# Mutating a minibinder against a Corallococcus DUF2381 family protein

The target is a DUF2381 family protein from Corallococcus, or possibly one domain of it.

Target sequence: MRSPLLLLGSLLLLTPACGVDDIAITQRTPVESILMTATESHSERRVHIVARAKPDTEAKLSLLSIHFNAQPNWLQSESGGSEVLPWFRVRLVDERDGQVVQERSTVVEDVASPETLDLGPAVNTEDEVALFEGTYRIEFDRQGPPSGGTVHVLWGAVTEVQTDGDHPERVEVLMTKPSGASAP

Starting binder: SNVNMSPKEEALFVEDIVTHLRRLIKAAEAGIDPDEAAYKIEKIIEYLRQVGFSEEEIAEIVEEAKQ

In silico complex, binder last:
Amino acid sequence: MRSPLLLLGSLLLLTPACGVDDIAITQRTPVESILMTATESHSERRVHIVARAKPDTEAKLSLLSIHFNAQPNWLQSESGGSEVLPWFRVRLVDERDGQVVQERSTVVEDVASPETLDLGPAVNTEDEVALFEGTYRIEFDRQGPPSGGTVHVLWGAVTEVQTDGDHPERVEVLMTKPSGASAP
Amino acid sequence: SNVNMSPKEEALFVEDIVTHLRRLIKAAEAGIDPDEAAYKIEKIIEYLRQVGFSEEEIAEIVEEAKQ
């Protein structure tokens, strides 16, 4: 190493690298709508998630977090009235190992803004990585008495990572629907 | 009881109810929001009445959730 470069190295040590905070990069799927009846009472969807540092960079990802959400809305039948409302279950599965990450349940509410069920974090890691790739299956089940109404499910997923705030462009987060079979 | 479900549908439904109740009971036992857990348990018990379970059946479901 030349002597002038060693002096530049000393100057670089004076650069306040600790003055740059990490930033969060967030990606969301579009909200999707699913209609569930007493006879069409099971549905499945998949999300494939890739979070990575771009090639030829030394960027790392940290604090990777993946969440899913589902809101069951009640659409009353034409002959409505005092129907017993169904039980709704949502289950999040990591397809890399078949592990159930989380399961949430509720009585479906006949109100304007029912509770949104949050599932996750499916991943929550402090370790720095260069690549995450996984597929998650979200399973929806309508249970209980076969009331004539419909459960209108609104669901989505969110991925968040942290990276160096100086170079956010070095990170990609992609969320896609894989080509493949859903349960009926 | 007259719950208007097939035996298979009822078994799956009861299994999910028991799982949900068990989580609430364990949270209450651990002292995690025990008043809220008790309220939610009471709401599920009332829901089971609305579905059409007898008091004897509800007691069996709750007892299974305590295991």
């Amino acid at each position: 190493m030349r002597s002038p470069l060693l002096l530049l190295g000393s100057l670089l040590l004076l650069t306040p690298a600790c003055g740059v905070d990490d930033i969060a990069i967030t990606q969301r799927t579009p909200v999707e709508s699913i209609l569930m009846t007493a006879t069409e009472s099971h549905s499945e969807r998949r999300v494939h998630i890739v979070a990575r540092a771009k090639p030829d960079t030394e960027a790392k990802l940290s604090l990777l977090s993946i969440h899913f959400n589902a809101q069951p809305n009640w659409l009353q039948s034409e002959s409505g009235g005092s129907e017993v409302l169904p039980w709704f279950r949502v289950r999040l599965v990591d397809e890399r190992d078949g592990q159930v990450v989380q399961e949430r349940s509720t009585v479906v509410e006949d109100v304007a803004s029912p509770e949104t069920l949050d599932l996750g974090p499916a991943v929550n890691t402090e370790d720095e990585v260069a690549l995450f790739e996984g597929t998650y299956r979200i399973e929806f089940d309508r249970q209980g008495p076969p009331s004539g109404g419909t459960v209108h499910v609104l669901w989505g997923a969110v991925t968040e990572v942290q990276t160096d705030g100086d170079h956010p462009e070095r990170v990609e987060v992609l969320m896609t629907k894989p080509s493949g079979a859903s349960a009926p | 009881s007259n719950v208007n479900m097939s035996p298979k549908e009822e078994a799956l439904f009861v299994e999910d109810i028991v799982t949900h109740l068990r989580r609430l009971i364990k949270a209450a036992e651990a002292g995690i929001d025990p008043d809220e857990a008790a309220y939610k348990i009471e709401k599920i018990i009332e829901y089971l009445r609305q579905v059409g379970f007898s008091e004897e059946e509800i007691a069996e479901i709750v007892e299974e959730a305590k295991q």

Every structure and binding outcome described here comes from prediction, and none has been measured.

## 1. D16->S + Q50->H

According to the structural model, D16->S + Q50->H greatly decreases binding to the target. In the starting design, D16 on the binder's first helix lies against target R89 and Q143, forming a salt bridge with the arginine and a hydrogen bond with the glutamine. Serine is shorter and uncharged, so it cannot keep the salt bridge. Binder Q50, on the second helix, only grazes target V84. The mutant has no reliable docked position, and the lost charge pair is the likelier cause, although the paired mutations cannot be separated.

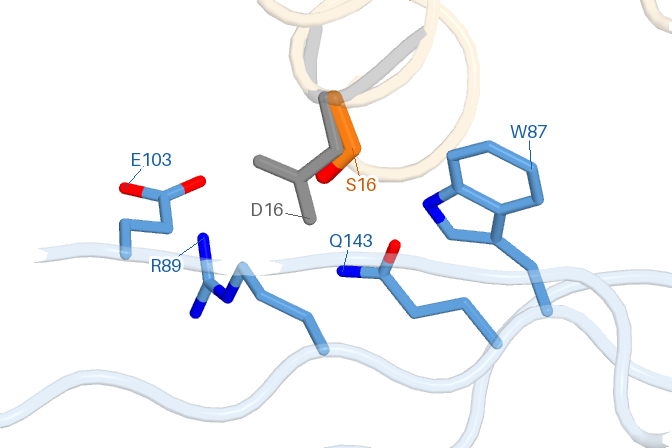
D16->S beside target W87, R89, E103 and Q143, with the old side chain gray, the new one orange and target residues blue. Throughout, dashed lines are the polar contacts of just the one model drawn; a bond that most other predictions lack is treated as absent in the text.

## 2. F13->S + I17->M

When F13->S + I17->M is applied, contact with the target should weaken sharply. These positions lie a turn apart on the first helix, and both rest on W87, a tryptophan in a target strand. Binder F13 also reaches target Q143 and G144. Serine gives up a broad aromatic surface, while methionine trades a branched side chain for a flexible one. Poorer cover for the tryptophan may be why the model cannot place this binder with confidence.

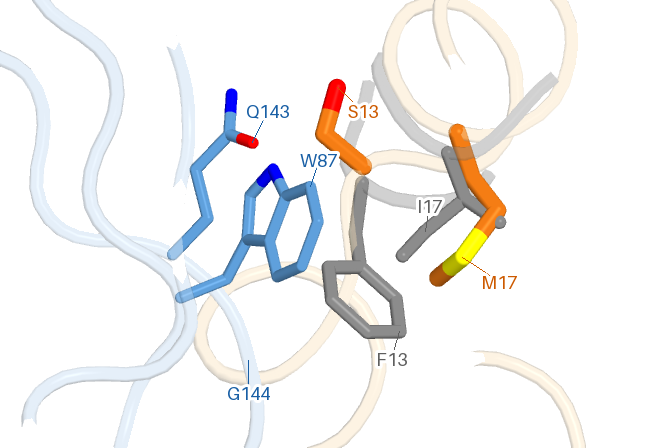
F13->S + I17->M with target W87, Q143 and G144.

## 3. F13->M + D16->S + Y47->S

For F13->M + D16->S + Y47->S, the predicted effect on binding is strongly unfavorable. Binder Y47, on the second helix, lies against target W87 and V107 and hydrogen-bonds to the backbone of target L85 and W87. Serine retains a hydroxyl but lacks the ring and the reach. The F13 ring and the D16 charge disappear too, so the absence of a convincing complex cannot be assigned to any one change.

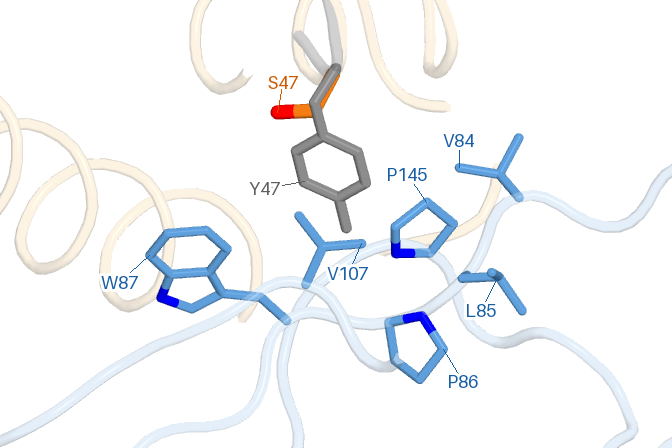
Y47->S with target L85, P86, W87 and V107.

## 4. D16->Y + I17->L

Predicted binding after D16->Y + I17->L is far worse than that of the best design so far, and no dependable pose emerges. Tyrosine puts a bulky neutral ring where aspartate pairs with target R89. Leucine is as hydrophobic as isoleucine, but its different branching could alter the fit against target W87. As with serine at binder position 16, the missing negative charge is a plausible explanation.

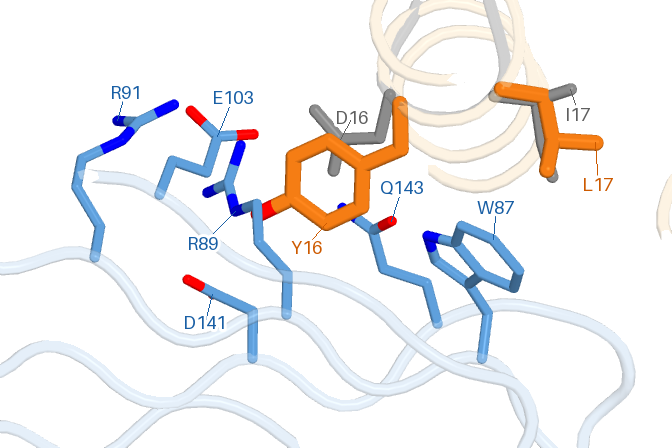
D16->Y + I17->L with target W87, R89, E103 and Q143.

## 5. R23->Q + Y47->E

Modelled binding strength for the R23->Q + Y47->E mutant seems much lower than for the best design so far. Binder R23, on the first helix, hydrogen-bonds to the backbone of target E103, which the shorter glutamine may not reach. Glutamate at binder position 47 replaces an aromatic ring with a charge beside target W87 and V107. Burying a charge against such nonpolar groups is costly, which could explain why the binder's placement becomes uncertain.

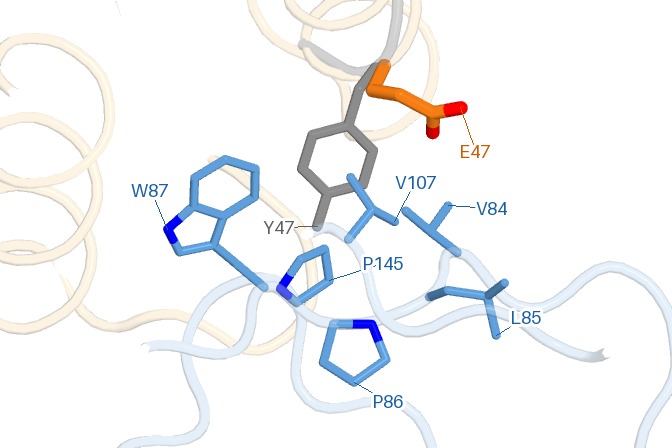
Y47->E with target L85, W87 and V107.

## 6. D16->Y + Q50->T + E56->D

All told, the D16->Y + Q50->T + E56->D mutant is predicted to bind the target far more weakly, with no trustworthy binding mode. Binder E56, on the third helix, has no lasting contact with the target, and Q50 has only a marginal one. Suspicion therefore falls again on the loss of the salt bridge between binder D16 and target R89. The starting sequence remains the best design so far.

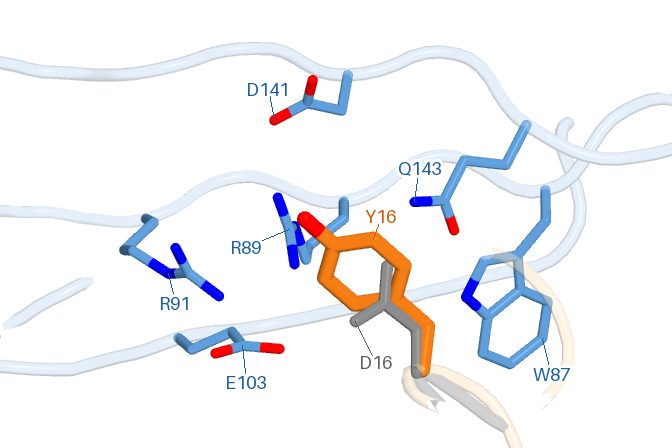
D16->Y with target R89, E103 and Q143.

## 7. R23->N + I44->T + S54->D

According to the structural model, R23->N + I44->T + S54->D increases binding to the target. Binder N23 gives up the arginine's hydrogen bond to the backbone of target E103, so that bond appears dispensable. T44, on the second helix, brushes target W87, whereas isoleucine had no consistent contact. Binder position 54, in a loop, stays clear of the target before and after.

The more notable changes involve unmutated residues. Binder K40 gains a salt bridge with target E115, though it also nears the like-charged target R104, and binder K43 gains one with target E109. These pairs may account for the improvement, but the contacts do not reveal which mutation brings them about. All three mutations are carried forward in the new best design so far.

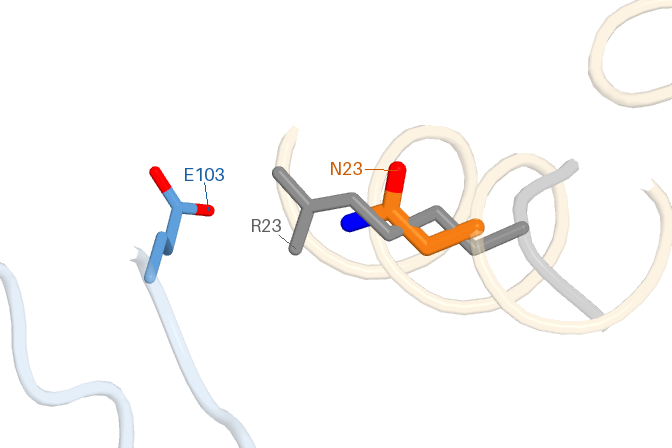
R23->N with target E103.

## 8. H20->S + Q50->F

When H20->S + Q50->F is applied, contact with the target should become much weaker. Binder H20, on the first helix, rests against target W87 and S105, while the smaller serine keeps only the tryptophan contact. Binder F50 lies more fully against target V84 than glutamine does. The binder also shifts, and its K40 moves away from target R104. Neither the added packing nor the relieved repulsion rescues the mutant, perhaps because the histidine ring helps seat the helix.

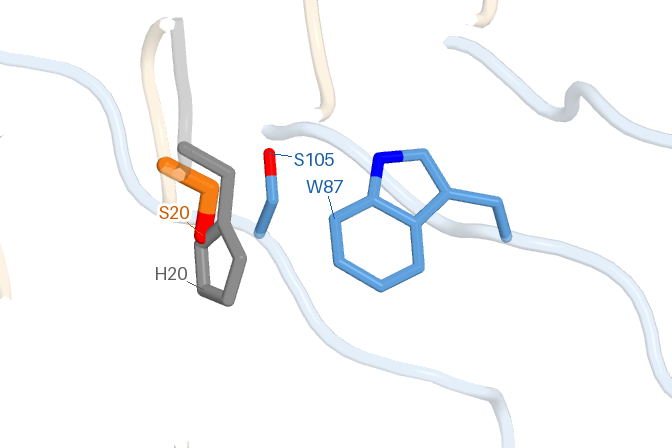
H20->S with target W87 and S105.

## 9. D16->A + Y47->W

For D16->A + Y47->W, the computed effect on binding is heavily unfavorable. The binder adopts a different pose, in which its A16 touches target L75. Its W47 lies against target N73, L75, V111 and H152, hydrogen-bonding to the histidine. These contacts replace those of D16 with target R89 and Q143, and of Y47 with target L85, W87 and V107. The new contacts probably reflect the loss of the original anchors and do not make up for them.

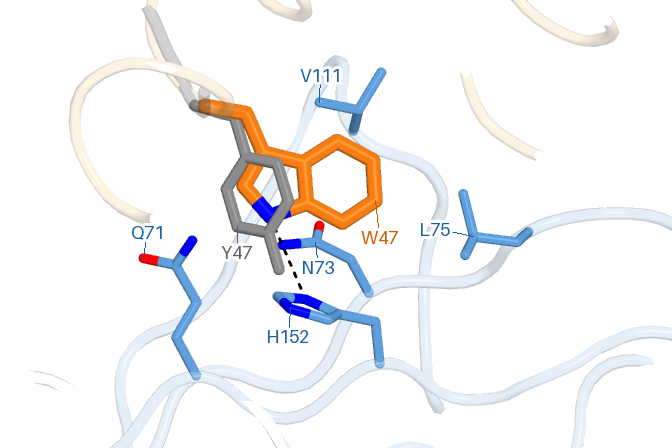
Y47->W with target N73, L75, V111 and H152.

## 10. F13->Y + D16->Q

Predicted binding after F13->Y + D16->Q falls far below that of the best design so far. Both changes look mild, yet the model settles on no clear complex. Tyrosine adds a hydroxyl to the ring lying against target W87, Q143 and G144, where there may be no room for it. Glutamine can hydrogen-bond but cannot form a salt bridge with target R89, a shortcoming shared by serine, tyrosine and alanine at this binder position.

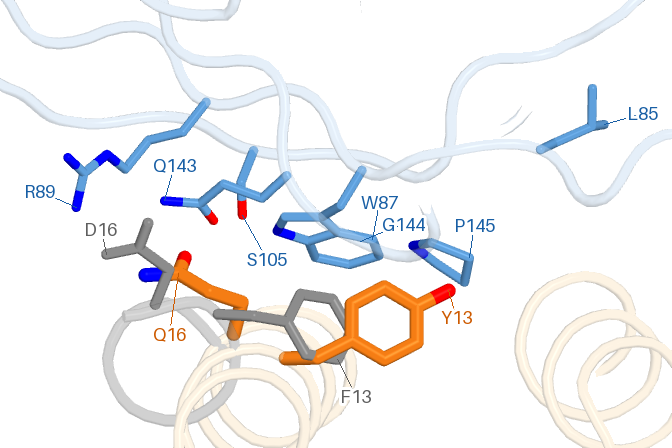
F13->Y + D16->Q with target W87, R89, Q143 and G144.

## 11. V3->I + L12->E + I17->E

Computed binding strength for the V3->I + L12->E + I17->E mutant seems far lower than for the best design so far. Binder V3, in the opening loop, and L12, on the first helix, only skim target P145 and Q143 respectively. I17 sits directly on target W87, and a carboxylate is a poor substitute for that hydrophobic contact. This may be why no reliable pose is found, though the added charge at position 12 could contribute.

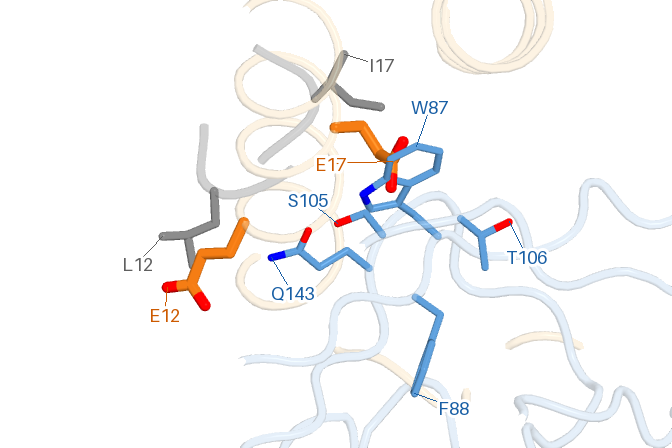
L12->E + I17->E with target W87, S105 and Q143.

## 12. L12->M + H20->Y + Y47->L

All told, the L12->M + H20->Y + Y47->L mutant is expected to bind much more weakly, and its docking is uncertain. Methionine changes only a glancing contact with target Q143. Tyrosine at binder position 20 may be too large for the histidine's place against target W87 and S105. Leucine at position 47 remains hydrophobic, but its side chain cannot hydrogen-bond to the target backbone.

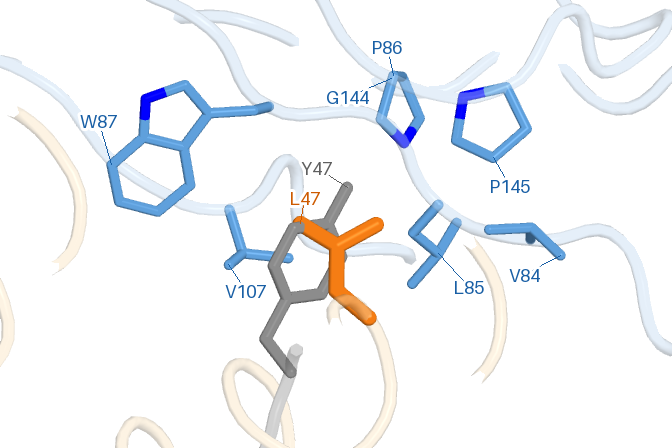
Y47->L with target L85, W87 and V107.

## 13. L12->Y + Y47->W

According to the structural model, L12->Y + Y47->W sharply decreases binding to the target and leaves no well-defined complex. Binder D16 is intact here, unlike in the earlier mutant carrying W47. Tryptophan is aromatic and can donate a hydrogen bond, but its shape probably cannot reproduce tyrosine's fit against target L85 and W87. The larger side chain at binder position 12, near target Q143, may also interfere.

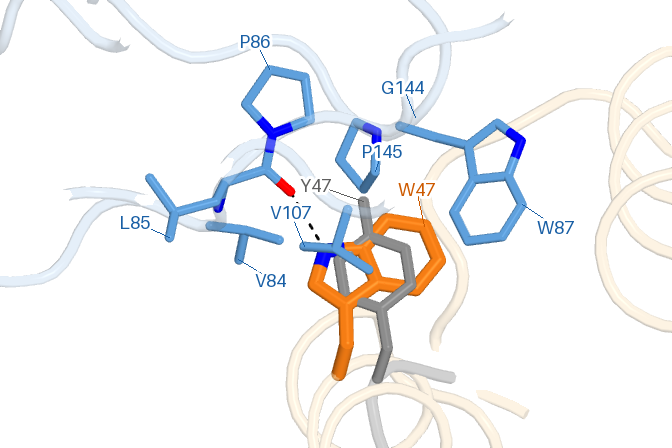
Y47->W with target L85, P86, W87 and V107.

## 14. Y47->F + V51->L

When Y47->F + V51->L is applied, contact with the target should weaken greatly. Phenylalanine keeps the ring and removes only the hydroxyl, the group presumably bonding to the backbone of target L85 and W87. Leucine enlarges binder V51, which rests on target P145 from the second helix. The lack of a credible pose suggests that the hydroxyl matters, although crowding at the proline is also possible.

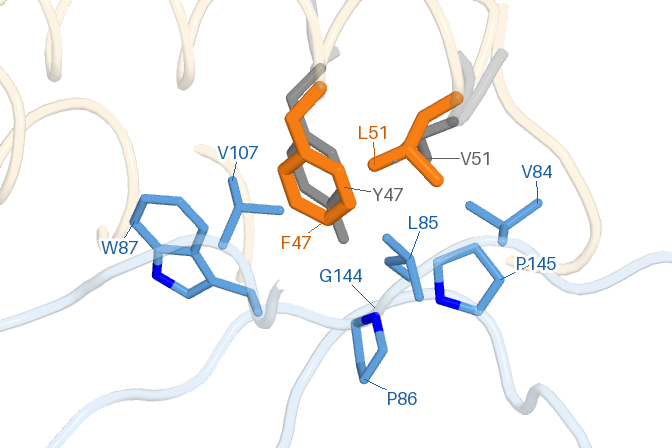
Y47->F + V51->L with target L85, W87, V107 and P145.

## 15. M5->S + K43->Y + Q50->I

For M5->S + K43->Y + Q50->I, the modelled effect on binding is markedly unfavorable, and the binder cannot be placed with assurance. Serine removes most of the side chain with which binder M5, in the opening loop, meets target G144. Tyrosine cannot maintain the salt bridge from binder K43 to target E109. Either loss could matter, as could isoleucine near target V84, since every mutant that replaces binder Q50 fares poorly.

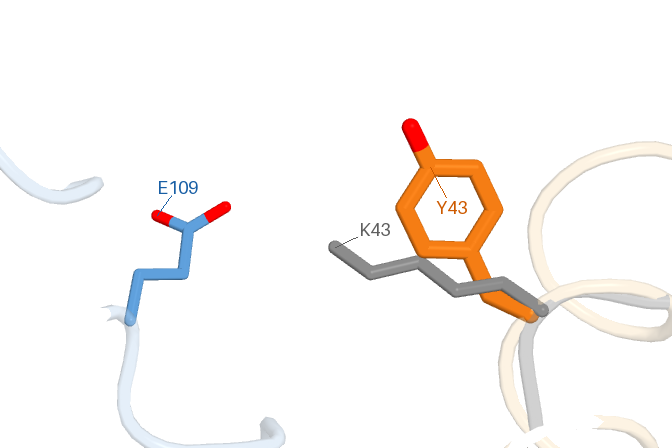
K43->Y with target E109.

## 16. T19->V + K43->R

Predicted binding after T19->V + K43->R is better than that of the best design so far. Binder R43 keeps the salt bridge with target E109, possibly with better geometry from its broad guanidinium group. V19, on the first helix, only grazes target E103, as threonine does. Elsewhere, binder M5 gains contact with target P145, while binder E36 approaches the like-charged target E115. The contacts do not clearly explain the gain or separate the mutations, and both are kept.

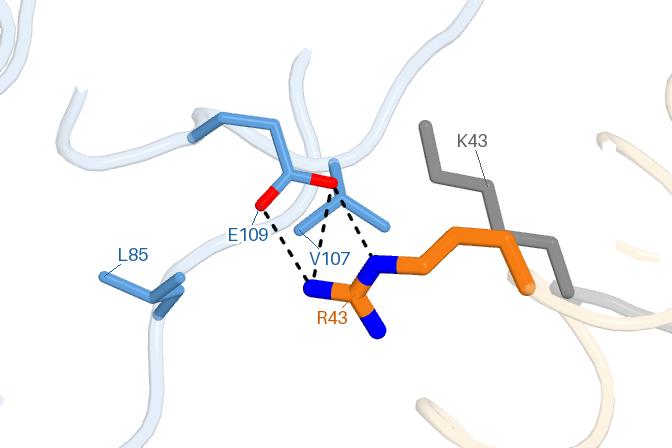
K43->R with target L85, V107 and E109.

## What the predictions favor

The best design overall carries T19->V + R23->N + K43->R + I44->T + S54->D, and its interface is predicted with confidence.

Final binder: SNVNMSPKEEALFVEDIVVHLRNLIKAAEAGIDPDEAAYKIERTIEYLRQVGFDEEEIAEIVEEAKQ

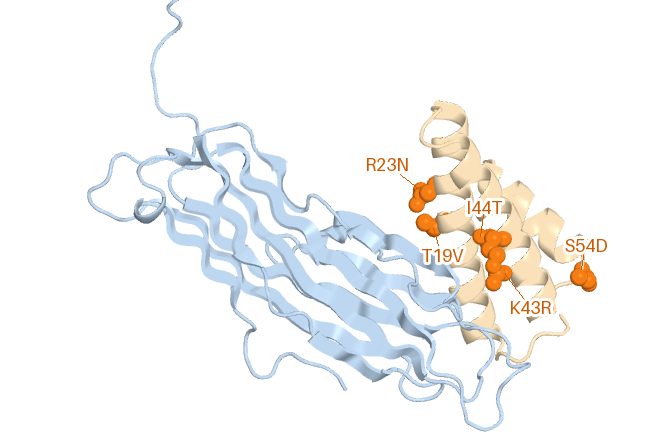
The final complex, with the target pale blue, the binder pale orange and side chains that differ from the start as orange spheres.

The predictions favor a binder that surrounds target W87 with closely fitting side chains: phenylalanine at 13, isoleucine at 17, histidine at 20 and tyrosine at 47. Y47 supplies both a ring and hydrogen bonding to the target backbone, and in the final design H20 also bonds to the backbone of target S105. Alongside them, binder N4, M5 and V51 cover the target loop from G144 to P146.

Around this core, the predictions favor complementary charges. Aspartate at binder position 16 pairs with target R89 and hydrogen-bonds to Q143, despite the nearby target E103. Positive side chains at binder positions 40 and 43 meet target E115 and E109.

The changes to avoid are neutralizing binder position 16 or 43, putting a charge against target W87, and reshaping the core side chains, even conservatively. Because every mutant combines mutations, these preferences are inferred rather than isolated. The predicted gains come from changes around the edge of the interface that leave its core residues in place.